Client: The target is a DUF218 domain-containing protein from Photobacterium: MADRLYQHAQTIWDYHVLNHNLKPADCIVVLGSNDVRVAERAAELFHLGLSSKVLFSGGVGELTQNMFDCSEAEAFASIAMSLGVPQDAILIESRSTNTGENILFSQQLFDQERINPQSILLVQKPFMERRAFATAQVYWANKNLQVTSPRLSFGDYPNEILSFPDIVNVMLGDLQRIDEYPALGYSVKQDIPLDVWHAYEQLVALGFNGHLLKK

The starting binder is a nanobody, numbered sequentially along its chain: EVQVVESGGGLVQPGGSLRLSCAASGFSFIKSPVYIGWYRQAPGNQHERVAIILSSGTALYPDSVKGRFTISRDNAKNTGYLQMNSLKSEDTAVYYCATYVVDRDLRLYEYWGQGTQVTVSS

Backbone model:
Amino acid sequence: MADRLYQHAQTIWDYHVLNHNLKPADCIVVLGSNDVRVAERAAELFHLGLSSKVLFSGGVGELTQNMFDCSEAEAFASIAMSLGVPQDAILIESRSTNTGENILFSQQLFDQERINPQSILLVQKPFMERRAFATAQVYWANKNLQVTSPRLSFGDYPNEILSFPDIVNVMLGDLQRIDEYPALGYSVKQDIPLDVWHAYEQLVALGFNGHLLKK
Amino acid sequence: EVQVVESGGGLVQPGGSLRLSCAASGFSFIKSPVYIGWYRQAPGNQHERVAIILSSGTALYPDSVKGRFTISRDNAKNTGYLQMNSLKSEDTAVYYCATYVVDRDLRLYEYWGQGTQVTVSS
């Protein structure tokens, strides 16, 4: 049972992680959360020279509702600055509360700053790469898009804040959204292989339903 | 109480080597996201970062020391290290260890040591 559960979860994880081969981009766009490893990854990418500009996007999300003083974007920007990203390379978008708003409000900030990046490197948690990429493709259809994440395996990703069950719940919720959101115009369609659907059904049957859409 | 203590500085000839240590107490490198940076300050200058190591173990260096300095960490010992090779007279400075700790509320705390003198002179 546990081995089969883990293998199903690994199948879902592998589907979400796109493994893009990264090339320099005009701007790195970082999607906020309470997972600081995303901010660390953004700093790594900046120092590798993948862009000279980093936009942090994220206001107060579901997981950070009780965070008192700053948005997810401001917190991630603070971390990036401590890691040596200069303040003049950083843009902060702090009003967004979901992935679609991350993209839309980031574009508004580009307009306000009078810059027009033609290529974007998205940074998100590994198990949310595919949905982030598919969402961005709707709003930035005319841009060259890439996505990446902290380069940790599924086995190494749980930590004191983010448990294995938490990851599985989010992965299944994101898979459901990948299936349902294209018809609503929120993301572009992504093929879902039958083995990925089978893994999803097995995990939902085991009670991993915490982030599924409510009807 | 949080403390950060550097050691390993001294006088060395050009081309020589030194290894600095940064021992931290009052928090855990294992239980919190921690970044370790080494900075230096020569008289009349601002602090210059010469190395930083992320929680992941990724290390970053400016061009002035790349290839000569190596930062590392031992999380079990709450200790960071800076190996300095091929030292030059322009490396003479007070070297500081800084640790950056992120708490559960995403607040960033900086803890600095008192500094250790490195002098490169013939």

Consultant: Every structure and binding change here is a computational prediction, not an observation.

Client: Does Y35K, in the binder's CDR1, improve binding, or is it a liability?

Consultant: It's a predicted liability. Y35 hydrogen-bonds to target E40 and rests against E40, I79 and L83. With lysine, the binder has no reliable placement. A charge complementary to E40 apparently cannot replace a ring that also covers hydrophobic neighbours.

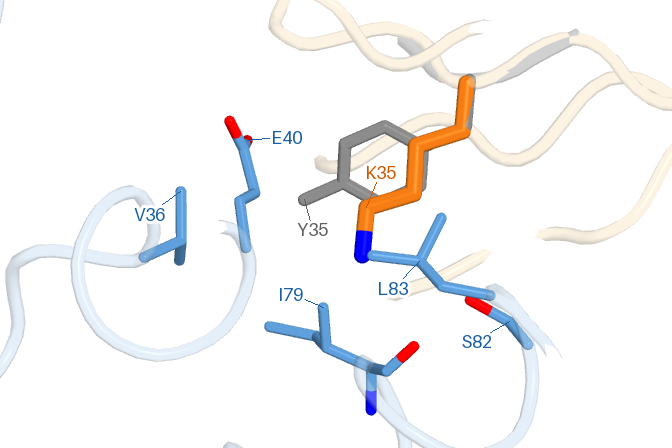
Y35K laid onto the earlier pose near target E40, I79 and L83, with the old side chain gray, the new one orange and target residues blue. The close-ups each come from a single predicted structure, whose polar contacts are dashed; the description keeps to bonds found in a majority of the models.

Client: What is the expected affinity change for Y35V?

Consultant: A decrease, and the pose is again uncertain. Valine is hydrophobic, but it lacks the hydroxyl for target E40 and is probably too short to cover I79 and L83.

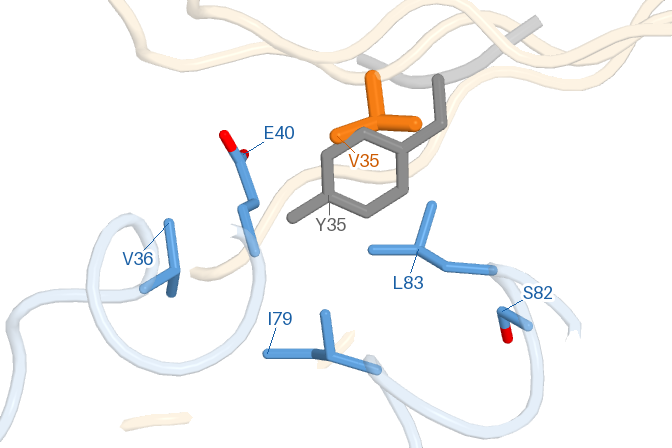
Y35V beside target E40, I79 and L83.

Client: Suppose CDR2 carries L60K. Is the nanobody a poorer binder?

Consultant: Yes, it is predicted to be poorer, so the start remains the incumbent. L60 lies against target H47, whose ring may prefer a nonpolar partner. The lysine variant cannot be placed well enough to check that.

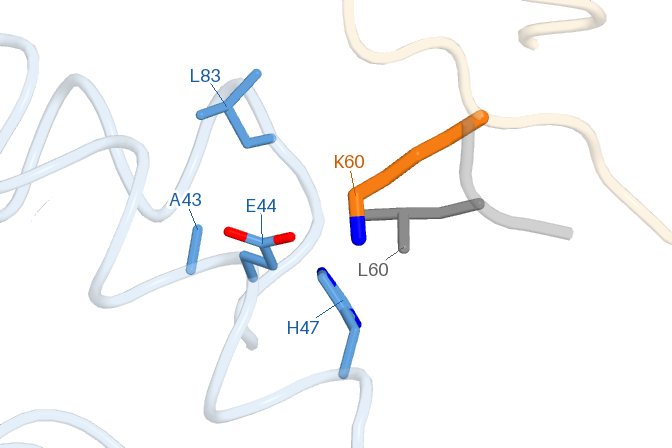
L60K near target E44, H47 and L83.

Client: Rate K31R in CDR1 plus E110D in CDR3 as positive, negative or null for affinity.

Consultant: Null, by prediction, and neither is kept. K31 only grazes target E160, arginine finds no lasting partner, and neither residue at 110 has one. Both swaps preserve charge outside the main interface, which probably explains the indifference.

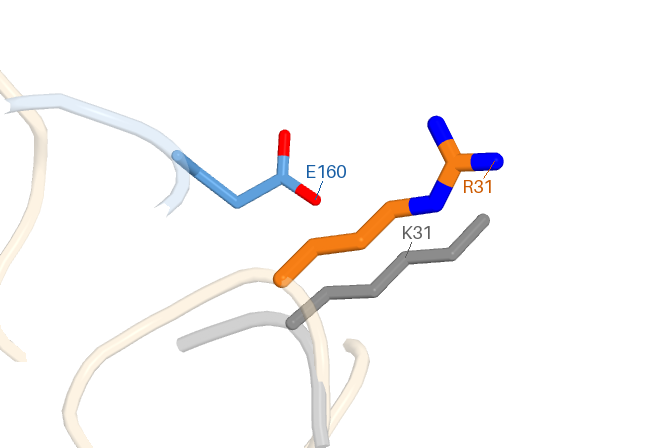
K31R with target E160.

Client: For L54M in CDR2, which way does binding move?

Consultant: Sharply upward in the model, making this the incumbent. Leucine touches target E44 and L83; methionine keeps both and adds E40 and A43. Its longer, flexible side chain seems to fit more closely along that helix.

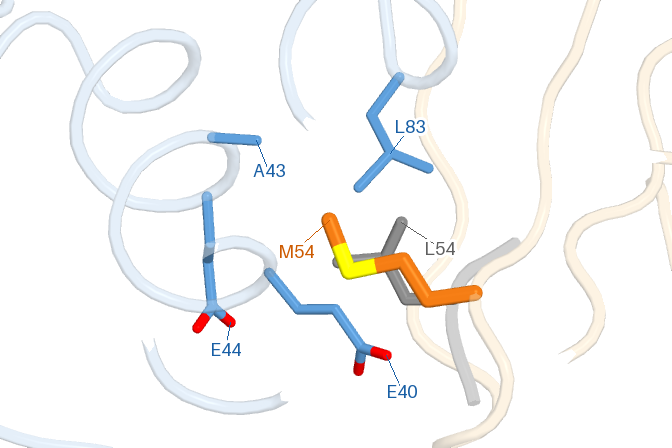
L54M among target E40, A43, E44 and L83.

Client: What happens to affinity when L60F is added?

Consultant: Predicted affinity rises greatly, and the swap is carried forward. Phenylalanine keeps the contact with target H47 and also reaches E44, plausibly because a broad ring covers more of the helix.

Elsewhere, the binder's framework residue R49 gains contact with target G84, while binder M54 loses target E44 and binder R107 loses a salt bridge to target D69. The effect may therefore extend beyond one side chain.

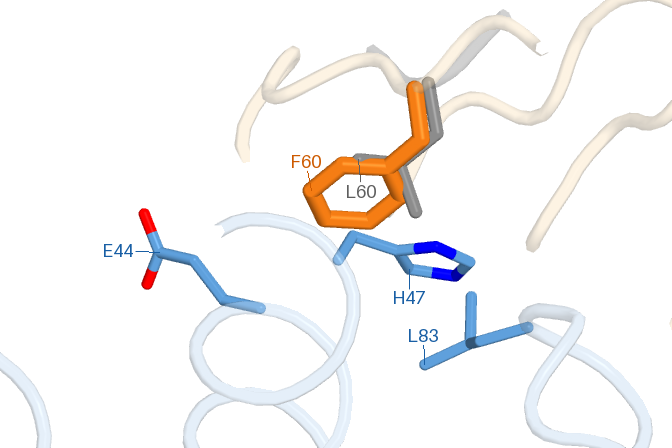
L60F near target E44, H47 and L83.

Client: Does Y100N in CDR3 help binding or hurt it?

Consultant: It is predicted to hurt badly. Y100 sits against target S82, and with asparagine no dependable pose emerges. The small amide presumably cannot replace the ring's surface, though that contact alone hardly explains so large a loss.

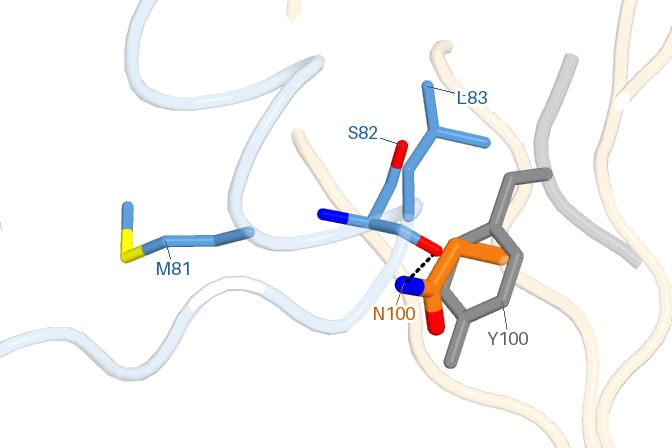
Y100N beside target M81, S82 and L83.

Client: What affinity change is expected from P33R in CDR1 with D105N in CDR3?

Consultant: A predicted increase, and both join the incumbent. R33 retains proline's contact with target V36 and adds a salt bridge to E40. D105 only skims target L63, N66 and M67, whereas neutral N105 settles against M67. Either swap could help, and this step does not separate them.

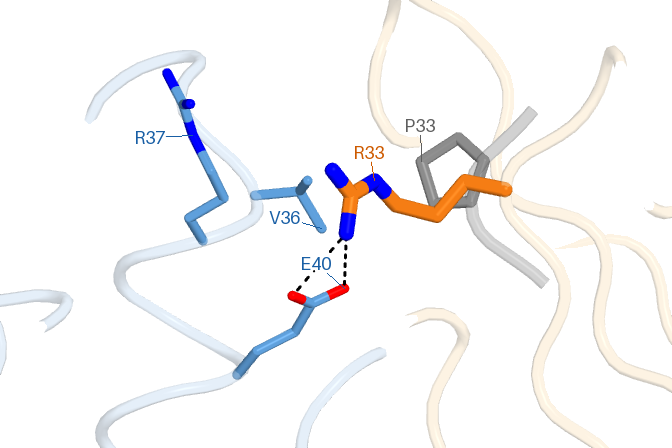
P33R with target V36, R37 and E40.

Client: Suppose N105H is present. Does binding suffer?

Consultant: No, it is computed to be about as good as before, and N105 stays. Histidine only brushes target M67, so asparagine's closer contact there seems to contribute little.

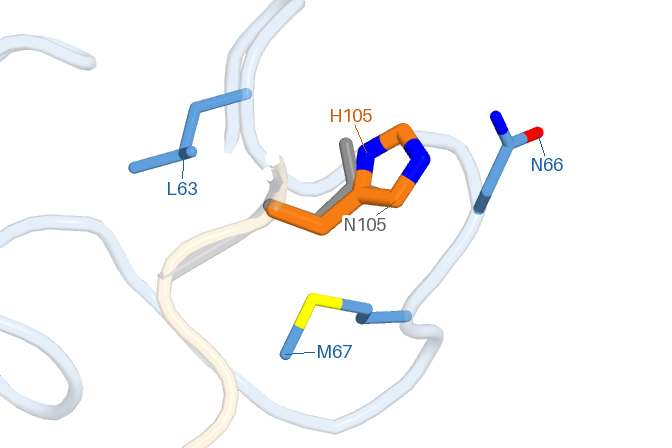
N105H near target L63, N66 and M67.

Client: Is M54K together with N105I positive, negative or null?

Consultant: Strongly negative for predicted affinity. In the incumbent, M54 meets target E40 and L83, and N105 meets target M67; the variant has no trustworthy pose. Putting a charge against hydrophobic L83 is a plausible cause, but the isoleucine may share the blame.

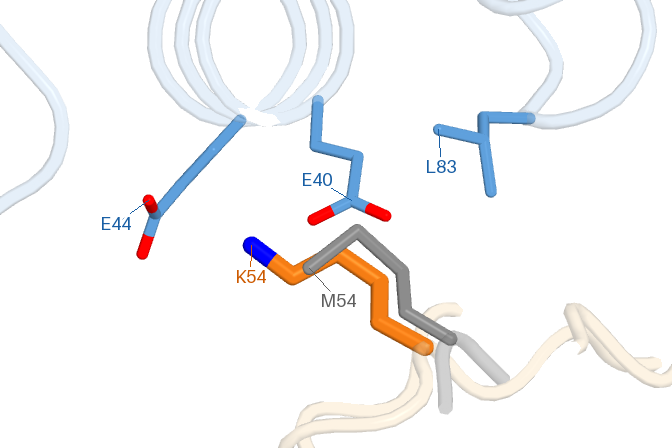
M54K among target E40, E44 and L83.

Client: Which direction does binding take with S55T in CDR2 and R104Q in CDR3?

Consultant: Neither, in the model, so the incumbent stands. S55 is marginally in touch with target E40, and threonine makes no persistent contact. R104 lies against target E160 and I161, forming a salt bridge with E160. Glutamine keeps only I161, suggesting the bridge is dispensable.

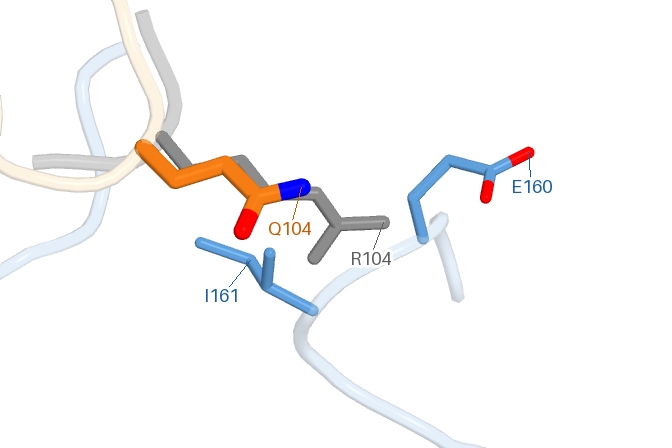
R104Q beside target E160 and I161.

Client: What happens to affinity with R104N alone?

Consultant: Modelled affinity holds steady, and the swap is not kept. Asparagine touches target I161 but gives up E160, and binder N105 loses its contact with target M67. The salt bridge may be worth little because water competes for those charges.

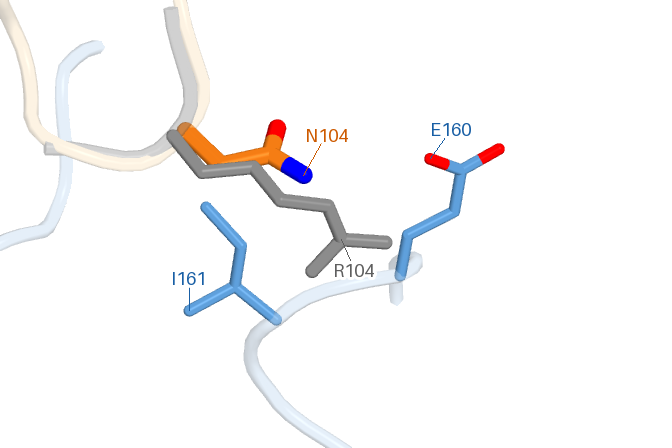
R104N beside target E160 and I161.

Client: Is R104K an improvement or a liability?

Consultant: Neither; it's predicted to be neutral, and R104 stays. Lysine preserves the charge but not the salt bridge, and only grazes target M67 and I161. Even close contact with I161 appears optional.

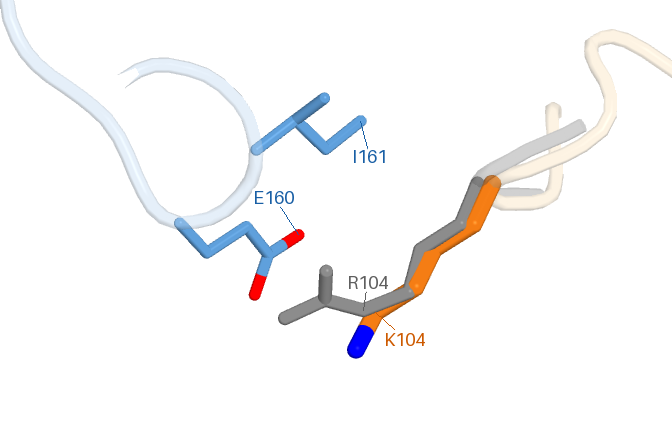
R104K with target E160 and I161.

Client: What is the expected affinity change for F60N?

Consultant: A large predicted decrease. Asparagine still touches target H47 but loses E44. Binder R33, M54 and T58 gain contacts with target R37, A43 and E44 respectively, without making up the loss. Alongside leucine and lysine, this suggests that position 60 needs a broad nonpolar surface.

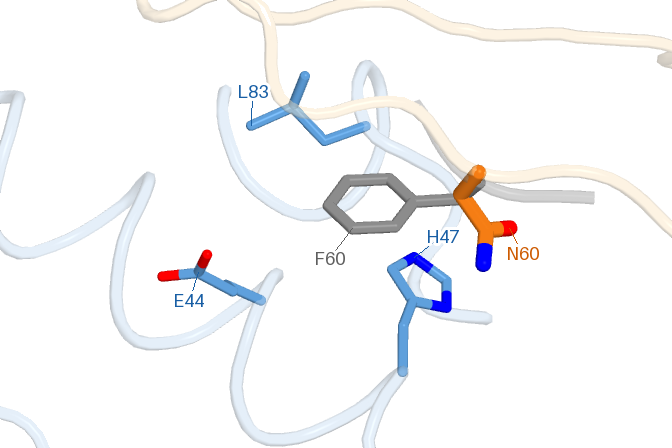
F60N near target E44, H47 and L83.

Client: Suppose Y35A and R104V are both present. Is this a poorer binder?

Consultant: Yes, far poorer by prediction, with no settled pose. Alanine removes the hydroxyl that bonds to target E40 and the ring against I79 and L83, while valine cannot form arginine's bridge to target E160. Earlier steps at both positions point toward Y35A, though neither swap is tested alone.

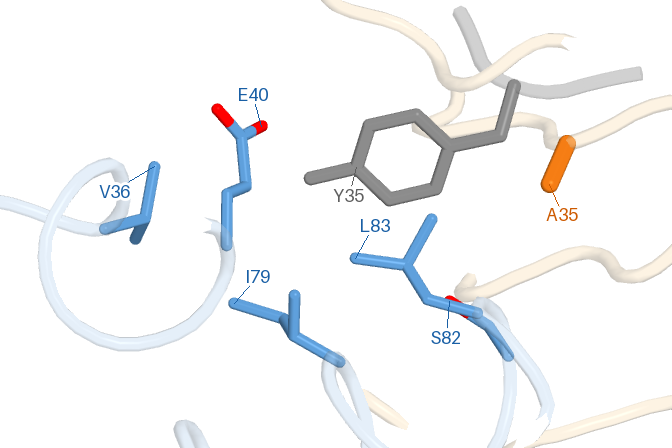
Y35A beside target E40, I79 and L83.

Client: Which design ranks best overall?

Consultant: The one carrying P33R, L54M, L60F and D105N. It has a confidently modelled interface and is predicted to bind far better than the start: EVQVVESGGGLVQPGGSLRLSCAASGFSFIKSRVYIGWYRQAPGNQHERVAIIMSSGTAFYPDSVKGRFTISRDNAKNTGYLQMNSLKSEDTAVYYCATYVVDRNLRLYEYWGQGTQVTVSS

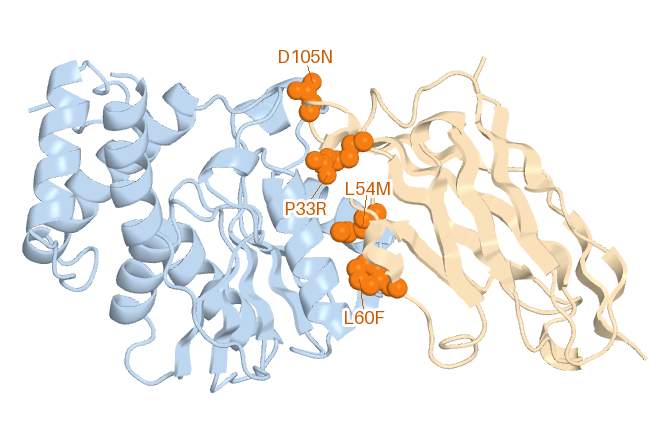
The whole final complex, with the target pale blue, the binder pale orange and side chains that differ from the start as orange spheres.

Client: What does this target want from a binder?

Consultant: The predictions favor large aromatic or nonpolar side chains against the target's helical surface around E40, E44, H47, I79, S82 and L83. On the binder, that means tyrosine at 35 for both hydrogen bonding and packing, methionine at 54, phenylalanine at 60 and tyrosine at 100. Arginine at 33, bridging to target E40, is favored in combination with asparagine at 105. Binder R49, I52, L106, R107 and L108 also make contact, but their preferences are untested.

The predictions argue against shrinking the binder's rings at 35, 60 and 100. They also disfavor lysine at 35, 60 and possibly 54, despite the target's nearby glutamates. Binder position 104 tolerates several polar side chains, so its salt bridge deserves less priority than the fit against the helices.